Designing a minibinder against Mycoplasma NAD kinase

This site on Mycoplasma NAD kinase posed a problem of mixed chemistry. It consisted mostly of loops, with nonpolar proline, methionine and valine side chains set among polar groups and positively charged arginine and lysine. A binder covering such a surface has to balance the gain from burying nonpolar atoms against the cost of stripping water from polar ones.

Target sequence: MKYSLVTNNYDKTNSIKNELIELLNKNNFVEDEKNPDIVFVIGGDGTFLVAIHKYQHLLDKLVFAPIKFGGIGFYTNKNRIEDLQEAICCDLLKNANITQLGLLEVNFNDKKVYAINEIKVTNHTRPLTTKIYINDELLEEFKGTGLVFATPSGSTGFMKSANGAIIYPEVSLYEMQELMPVSTNKFRTLNAPVIFSDQQQIKLELDSLDKVGLSADTFEYDLESKNLLVKLSSKKINLLNLSKHKISKTEILNDIFVLNDKTKS

Starting binder sequence: GFEDLSPESQAALLRAAETLRRDLAWWQATGEDDSDELIHNFKANEASGTYYFELVAFVDDDGEVRVEISDSRR

This is the structural model for those sequences.
């Protein structure tokens, strides 16, 4: 089995990295950064995003295996190195649980990029004006700071901060939210988040490209065309899940956003 | 009212007001839109409830861009 390794640069990562490499070498894994079968990720959710974007040309064939490193993350809590060792020694990886995560895509400048959390189209220095079409039907002419689109996985991140809804189940849905919408005596915007399925695609027809930014997750792109198309991708992210002590989405949400544990010593 | 908001929500409301002021000032300076008034509806979710504000940027009699913030239940 061919593997690649994506890590952060912290010193304590080296211990986990060396332990993993030793395990993989003992079990006939071969490192192949260009054409891996599996990508191991050692770091937090940010390191996971780097791995996804590095291998976005291979998403249909790859399995991503984030290895637990430190605190609680949304993507990086599922695989301890001990569980991986057991799975490898018992030849269980081919039958391991795979969690599939939905993916957004944006088509712009005759190219396509993907986001596992969100896509943002913004102007932070001057007003952004864009027509918004749902399946080629005009919804509105938006004026404001911008728009954010999130997957269910991304709905707990920036979208939550933008007063969007959390989409709890892993389903083929995505959410659009307006950022700082403005109205005049001539026009208004919907001024509410909207949830779409894979049956809707959203076209943005920008009035100007001046100071307009496009991001997919944490990666920024220059715009050369005034037209962008956002939709759910037919591609999915395949995530290895070896956890024997499964932590539920409810527990993660409670721990990160709700729990103030004054009753524990 | 404003004083019922957390410090974080108060800061966010004031940032929204400055953004609205800058947007109208930009349109006045460039002529990209001939509107002399912009409206933004702001929502803050607090433990005590949801608060709504209407922010209105406008050009006053002296030609200066100002922003008014008022409570709203729309």
């Amino acid at each position: 089995m061919k593997y690649s390794l994506v890590t952060n640069n912290y010193d304590k990562t080296n211990s986990i990295k060396n332990e993993l490499i030793e395990l993989l070498n003992k079990n006939n894994f071969v490192e192949d950064e260009k054409n891996p079968d599996i990508v191991f990720v050692i770091g937090g959710d940010g390191t996971f995003l780097v791995a996804i974007h590095k291998y976005q040309h291979l998403l249909d064939k790859l399995v991503f295996a984030p290895i637990k490193f430190g605190g609680i993350g949304f993507y990086t809590n599922k695989n301890r190195i001990e569980d991986l060792q057991e799975a490898i020694c018992c030849d269980l990886l081919k039958n391991a649980n795979i969690t599939q995560l939905g993916l957004l895509e944006v088509n712009f400048n005759d190219k396509k990029v993907y986001a596992i959390n969100e896509i943002k189209v913004t102007n932070h220095t001057r007003p952004l004006t864009t027509k918004i079409y749902i399946n080629d039907e005009l919804l509105e002419e938006f004026k404001g700071t911008g728009l954010v689109f999130a997957t269910p996985s991304g709905s707990t991140g920036f979208m939550k901060s933008a007063n969007g809804a959390i989409i709890y189940p892993e389903v083929s849905l995505y959410e659009m939210q307006e950022l700082m919408p403005v109205s005049t005596n001539k026009f208004r915007t919907l001024n509410a988040p909207v949830i779409f399925s894979d049956q809707q695609q959203i076209k943005l027809e920008l009035d100007s490209l001046d100071k307009v930014g496009l991001s997919a997750d944490t990666f920024e792109y220059d715009l050369e065309s005034k037209n962008l198309l956002v939709k759910l991708s037919s591609k999915k992210i395949n995530l290895l899940n070896l956890s024997k002590h499964k932590i539920s989405k409810t527990e993660i949400l409670n721990d990160i956003f709700v729990l103030n544990d004054k009753t524990k010593s | 009212g404003f004083e019922d908001l957390s410090p974080e929500s108060q800061a966010a409301l004031l940032r929204a007001a400055e953004t609205l002021r800058r947007d109208l000032a930009w349109w006045q300076a460039t002529g990209e839109d001939d509107s002399d008034e912009l409206i933004h509806n702001f929502k803050a979710n607090e433990a005590s409830g949801t608060y709504y504000f209407e922010l209105v940027a406008f050009v006053d009699d002296d030609g200066e861009v100002r922003v008014e913030i008022s409570d709203s239940r729309r």

Every structure and outcome here reflects a computer model's assessment of the interface, and none was measured at the bench. The binder had 74 residues, so all residue numbers above 100 belong to the target.

In the starting design, the binder's first helix placed A16, T19 and L20 against target M180, and D23, W26 and W27 against target P127. In the following loop, D33 and D34 formed salt bridges with K143 and K186, respectively. On the first strand, I39 made a backbone-to-backbone hydrogen bond with S183, and H40 lay against M180. Each variant was made from, and compared with, the best design so far, called the baseline.

1. W26A/S35Y/L38N was predicted to weaken binding greatly. In the baseline, helix residue W26 rested on target R126 and P127, loop residue S35 met T184, and strand residue L38 grazed S183 and T184. The variant could not be placed reliably, so its contacts were unknown. Removing the large ring or crowding the loop may have been responsible. The starting design remained the baseline.

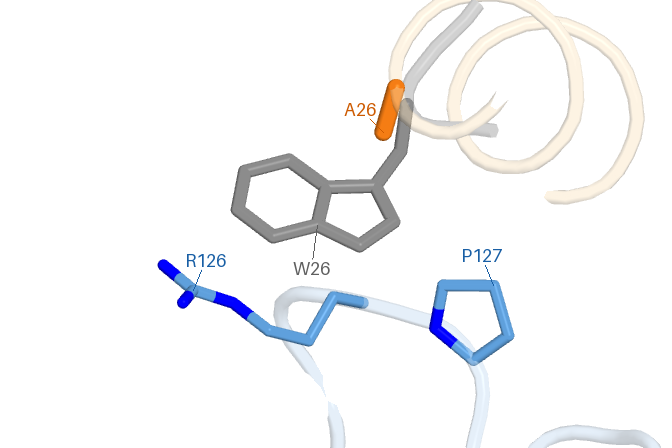
W26A is overlaid on the earlier pose, with the old side chain in gray, the new one in orange, and target R126 and P127 in blue. The close-ups each come from a single predicted structure, whose polar contacts are dashed; only those that persist from model to model count as bonds in the text.

2. D23F/W26Y/H40Y was predicted to strengthen binding greatly. On the helix, D23 had touched only target P127, whereas F23 also reached R126, G144 and T145. Y26 kept the tryptophan's contacts with R126 and P127. On the strand, Y40 stayed against M180 and packed on P181 in place of histidine's hydrogen bond to that residue's backbone. Exchanging a carboxylate, which is costly to bury, for a broad nonpolar ring plausibly helped, although no edit was isolated. All three entered the baseline.

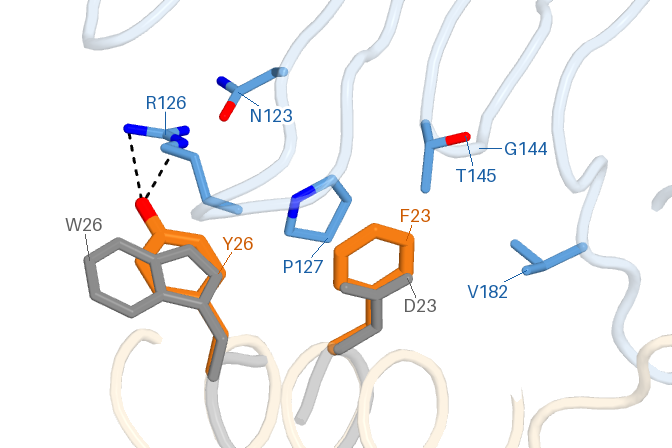
D23F and W26Y are shown with target R126, P127, G144 and T145.

3. With A16Q/E32F/D34F, predicted affinity was much lower. Helix residue A16 had sat against target M180, while in the loop D34 paired with K186 and E32 had no regular partner. No dependable pose emerged for the variant. A larger polar side chain at 16, or two fewer negative charges near the target's lysines, could have hurt.

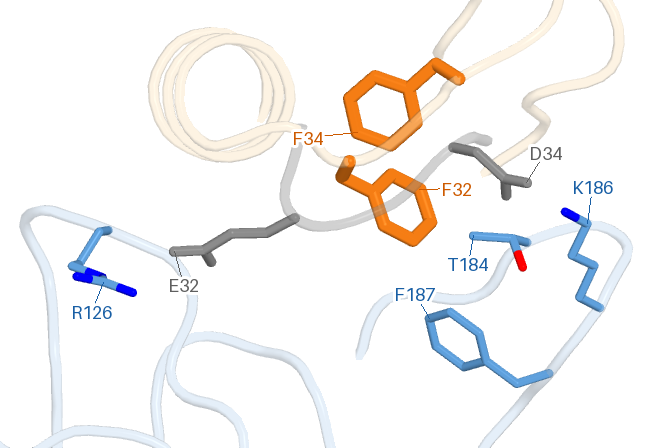
E32F and D34F are overlaid on the earlier pose beside target R126, T184, K186 and F187.

4. T19R/F23E/I39V lowered predicted affinity sharply. E23 formed a salt bridge with target R126 and still touched P127, but gave up G144 and T145. R19 kept its position's contact with M180, and V39 kept the backbone bond to S183. Elsewhere, A16 and L20 lost their packing, while W27 gained T184 and L38 gained V182. The new charge pair apparently could not repay the lost packing along the helix.

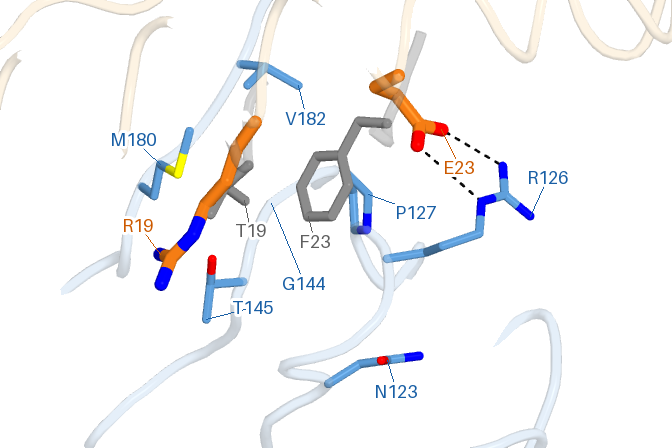
F23E and T19R are shown with target R126, P127, G144, T145 and M180.

5. F23D/E32H was predicted to weaken binding substantially. Restoring aspartate shrank the contacts of position 23 to target P127 alone, and H32, at a previously unengaged loop position, only brushed D207. Because Y26 and Y40 were still present, the result suggested that F23 had supplied much of the gain in variant 2.

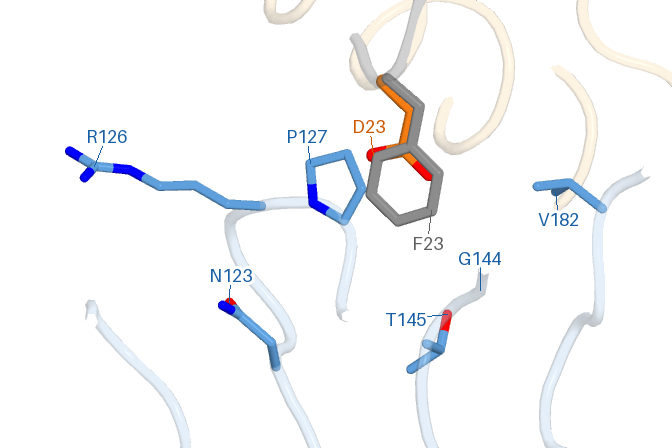
F23D is shown with target R126, P127, G144 and T145.

6. For R22E/Y26E, predicted affinity was lower. Helix residue R22 had donated a hydrogen bond to the backbone of target H124, which a charged glutamate side chain cannot do, and E22 found no lasting contact. E26 replaced the ring's packing on R126 and P127 with a salt bridge to R126. The A16 contact with M180 and the D33 bridge to K143 also disappeared. Again, pairing with R126 seemed too little to offset the losses.

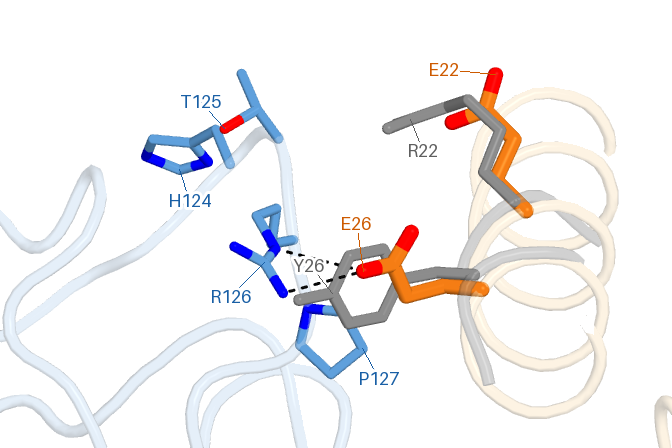
Y26E and R22E appear beside target H124, T125, R126 and P127.

7. F23L/W27F brought a large drop in predicted affinity. Each of these smaller helix side chains touched only target P127: position 23 lost R126, G144 and T145, and position 27 lost K143 and F187. A16 also left M180. Both replacements were hydrophobic, which suggested that reach and shape mattered beyond nonpolar character.

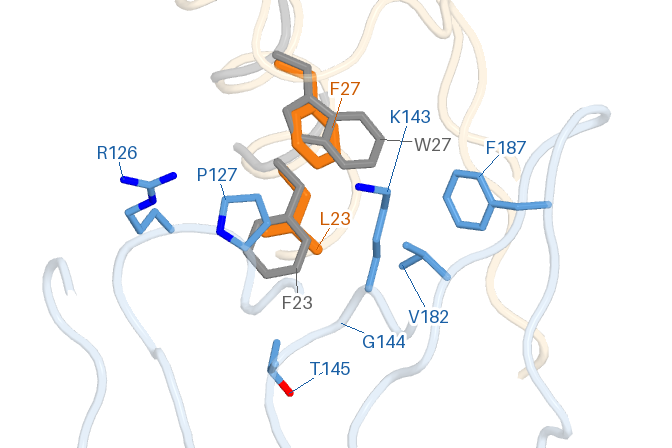
F23L and W27F are shown with target R126, P127, K143, G144, T145 and F187.

8. L20F/F23R/L38K was predicted to weaken binding severely. L20 had nestled against target M180 and V182, F23 had covered the patch around P127, and L38 had skimmed V182 through T184. The variant's placement was too uncertain to assign contacts. Adding positive charges near an already basic site, losing the ring at 23 and enlarging residue 20 were all possible causes.

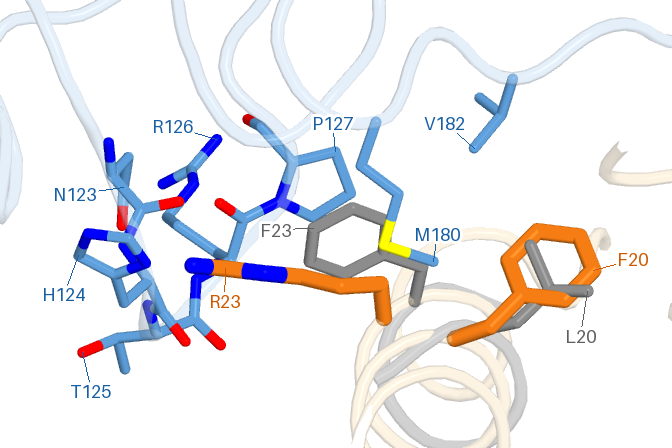
F23R and L20F are overlaid on the earlier pose near target R126, P127, M180 and V182.

9. L20V/D33A/Y40W gave much lower predicted affinity. The shorter V20 kept target M180 but lost V182, and A33 could not pair with K143. D34 traded its salt bridge with K186 for a backbone hydrogen bond, and A16 lost M180. Meanwhile W40 added a hydrogen bond to the P181 backbone and, along with W27 and L38, gained contact with V182. These additions apparently counted for less than the lost helix packing and loop salt bridges.

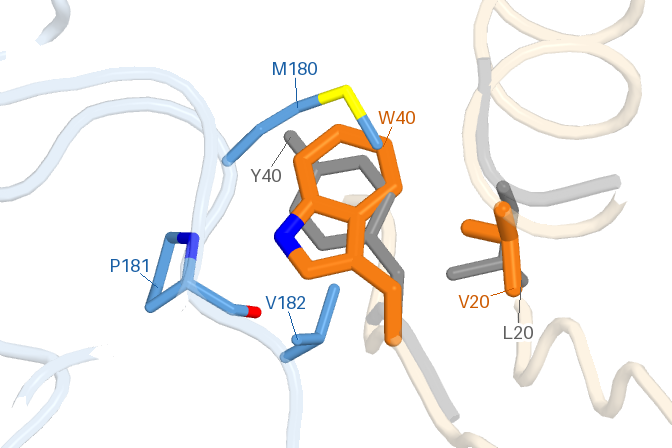
Y40W and L20V are shown with target M180, P181 and V182.

10. D33Y/E37Q left predicted affinity about the same. In the loop, Y33 packed on target K143 and T184 instead of forming a salt bridge with K143, and Q37 stayed as lightly engaged with S183 and T184 as the glutamate had been. W27 gained V182. The bridge from position 33 therefore seemed replaceable, perhaps because a ring can lie along lysine's hydrocarbon stem. Neither edit was kept.

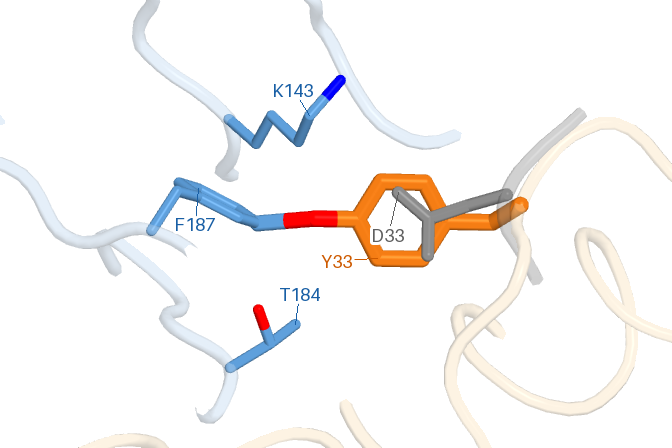
D33Y appears beside target K143, T184 and F187.

11. F23M/Y40V was predicted to weaken binding. M23 retained target P127, G144 and T145 and added V182, but lost R126. V40 kept M180 and exchanged P181 for V182. The decline was smaller than in the variants carrying D23, E23 or L23, possibly because flexible methionine still reached G144 and T145, though the accompanying edits differed.

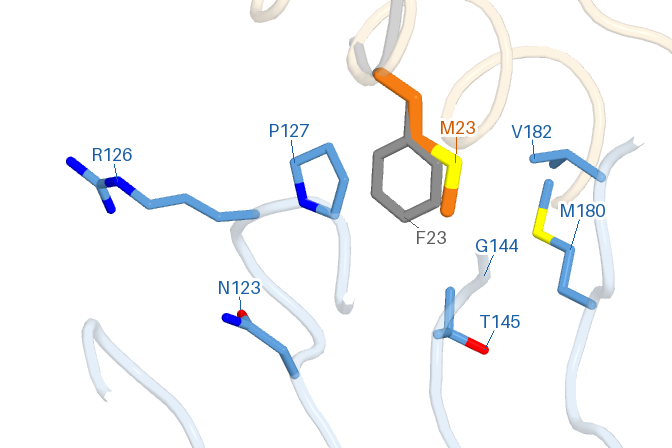
F23M is shown with target R126, P127, G144, T145 and V182.

12. With W27D/Y40W, predicted affinity fell. D27 formed a salt bridge with target K143 but surrendered the tryptophan's packing on P127, K143 and F187. W40 touched M180 and P181 just as tyrosine had, and A16 lost M180. The contacts pointed to reduced nonpolar cover at 27 as the likelier cause, without excluding a cost from the larger ring at 40.

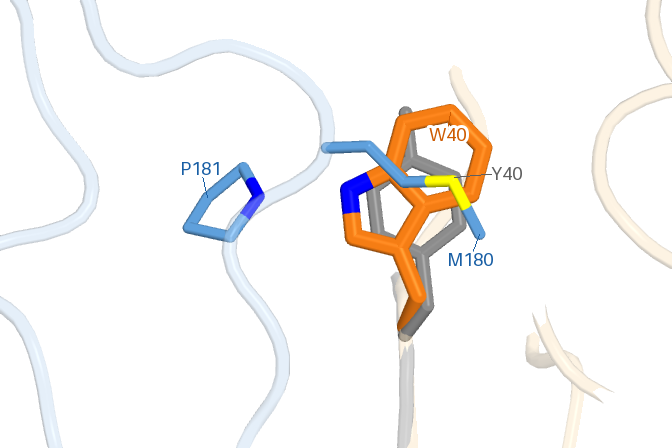
Y40W is shown with target M180 and P181.

13. L20I/D34L made little difference to predicted affinity. I20 only skimmed target M180 and V182, where leucine had packed. L34 gave up the bridge to K186 and leaned on K143, while D33 switched from K143 to K186, adding a backbone hydrogen bond. W27 gained V182. The loop seemed able to compensate by reassigning its partners. The baseline stayed as it was.

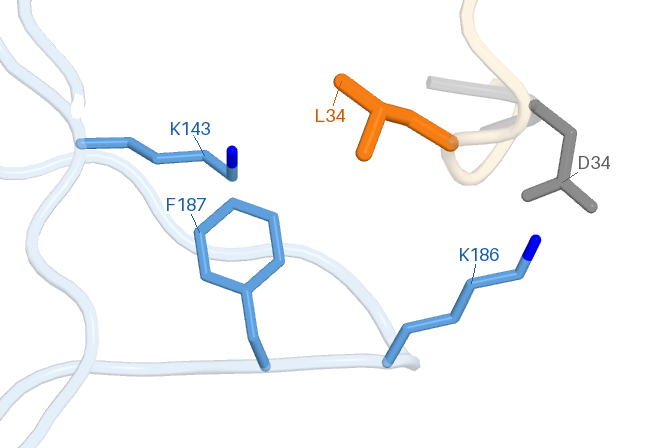
D34L appears beside target K143, K186 and F187.

14. F23L/Y26F was predicted to weaken binding greatly. F26 preserved the contacts with target R126 and P127, but L23 again held only P127, and A16 lost M180. Since position 26 had shed just a hydroxyl and kept its partners, the missing ring at 23 was the more convincing explanation, in agreement with variant 7.

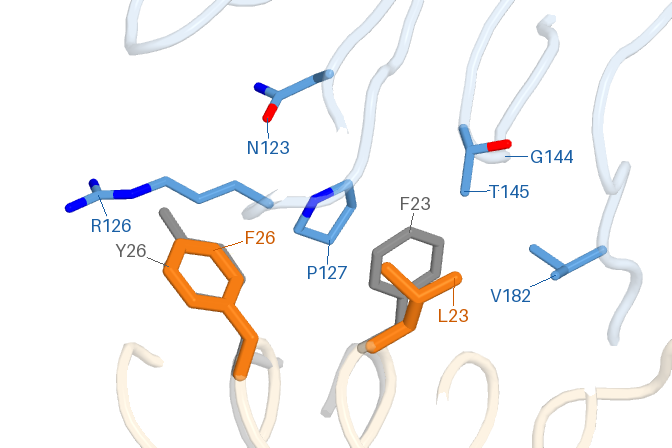
F23L and Y26F are shown with target R126, P127, G144 and T145.

15. For W27M/D71P, predicted affinity was higher. M27 kept target P127 and K143 while releasing F187, and L38 settled onto V182. Position 71, on the third strand, had no persistent target contact before or after. Methionine may have fitted more easily than a rigid indole, or proline may have acted through the binder's fold, but the contacts did not settle the question. Both edits joined the baseline.

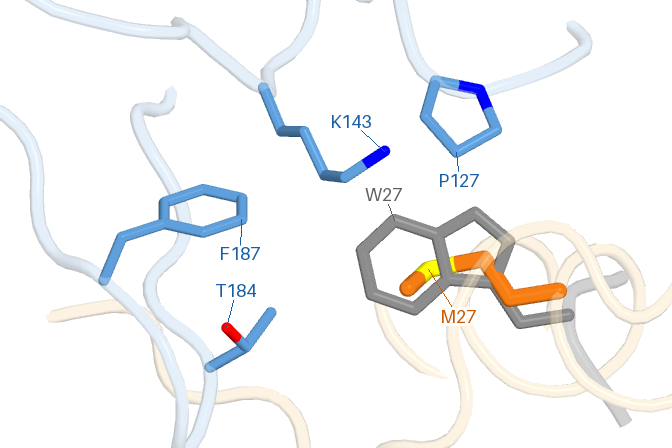
W27M is shown with target P127, K143, T184 and F187.

16. R22L/I39V reduced predicted affinity. L22 could not supply arginine's hydrogen bond to the target H124 backbone. V39 retained the bond to S183, which used only main-chain atoms. Binder N45 gained a hydrogen bond to N163, while L38 lost V182. As in variant 6, losing the arginine's bond was a plausible cost.

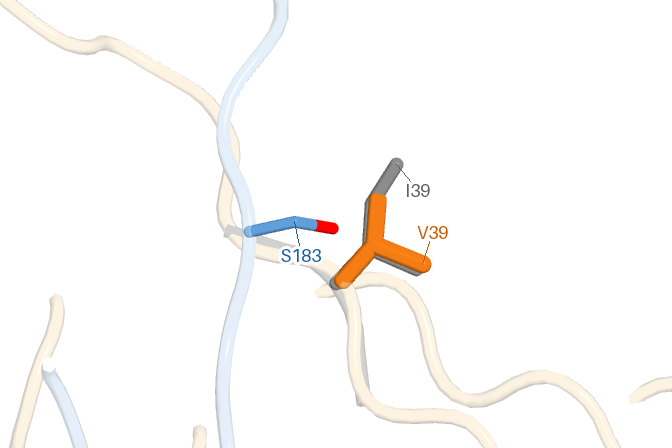
I39V appears beside target S183.

17. R22Q/F23M was predicted to weaken binding. Glutamine can donate hydrogen bonds, yet Q22 did not hold target H124, perhaps because it was too short. M23 kept P127, G144 and T145 but lost R126, and the contacts of A16 with M180 and L38 with V182 also went. Either edit could have contributed, since both loosened the helix's contact with the same target loop.

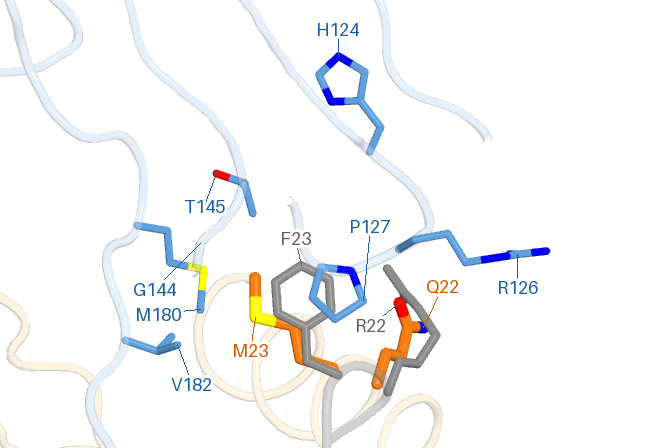
F23M and R22Q are shown with target H124, R126, P127, G144 and T145.

18. L24Y/E32D was predicted to strengthen binding. In the current baseline, loop residue E32 formed a salt bridge with target K143 but also lay near the like-charged D207. The shorter D32 kept the bridge without that close approach, and S35 gained a hydrogen bond to T184. Reduced repulsion was a reasonable explanation. Helix position 24 had no sustained target contact either way, though an indirect effect remained possible. Both edits were kept.

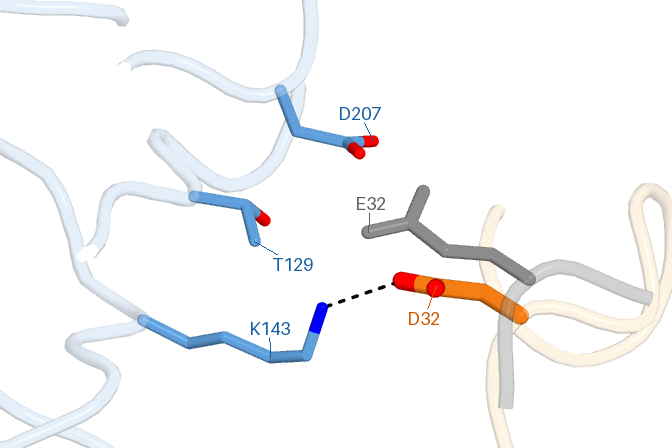
E32D is shown with target T129, K143 and D207.

The best design overall was variant 18, which carried D23F/L24Y/W26Y/W27M/E32D/H40Y/D71P relative to the start. Its interface was modelled with confidence, and its predicted affinity was much higher than that of the starting design.

Final binder sequence: GFEDLSPESQAALLRAAETLRRFYAYMQATGDDDSDELIYNFKANEASGTYYFELVAFVDDDGEVRVEISPSRR

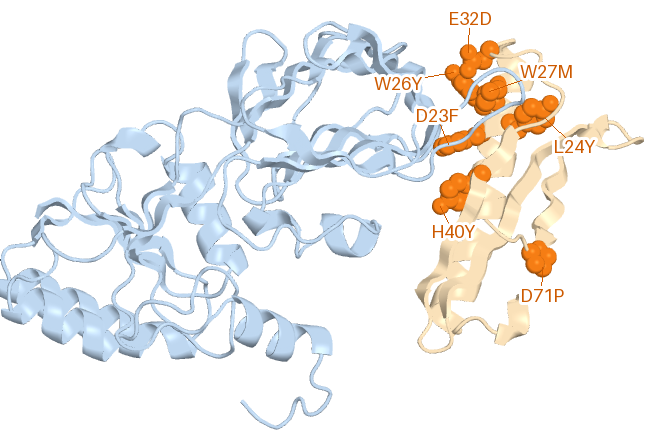
The final complex is shown with the target in pale blue, the binder in pale orange, and side chains that differ from the start as orange spheres.

The predictions favored a helix that covered the target's P127 region with nonpolar side chains, although edits always came in groups and individual roles remain inferences. The clearest preference was for phenylalanine at binder position 23, spanning R126, P127, G144 and T145. Around it, the favored design had an aromatic ring at 26, methionine at 27 against P127 and K143, and arginine at 22 reaching the H124 backbone. A second patch, target M180 through V182, was covered by T19, L20, L38 and Y40, next to the backbone bond from I39 to S183.

Negative charge was best accommodated in the binder's loop, where D32 and D34 paired with K143 and K186, and the small polar S35 hydrogen-bonded to T184 and N185. That loop tolerated the loss of one acid when other contacts took its place. The predictions argued against leucine or a charged residue at 23, against replacing R22, against losing the bridges to both lysines together, and against trading helix packing at 23, 26 or 27 for a salt bridge.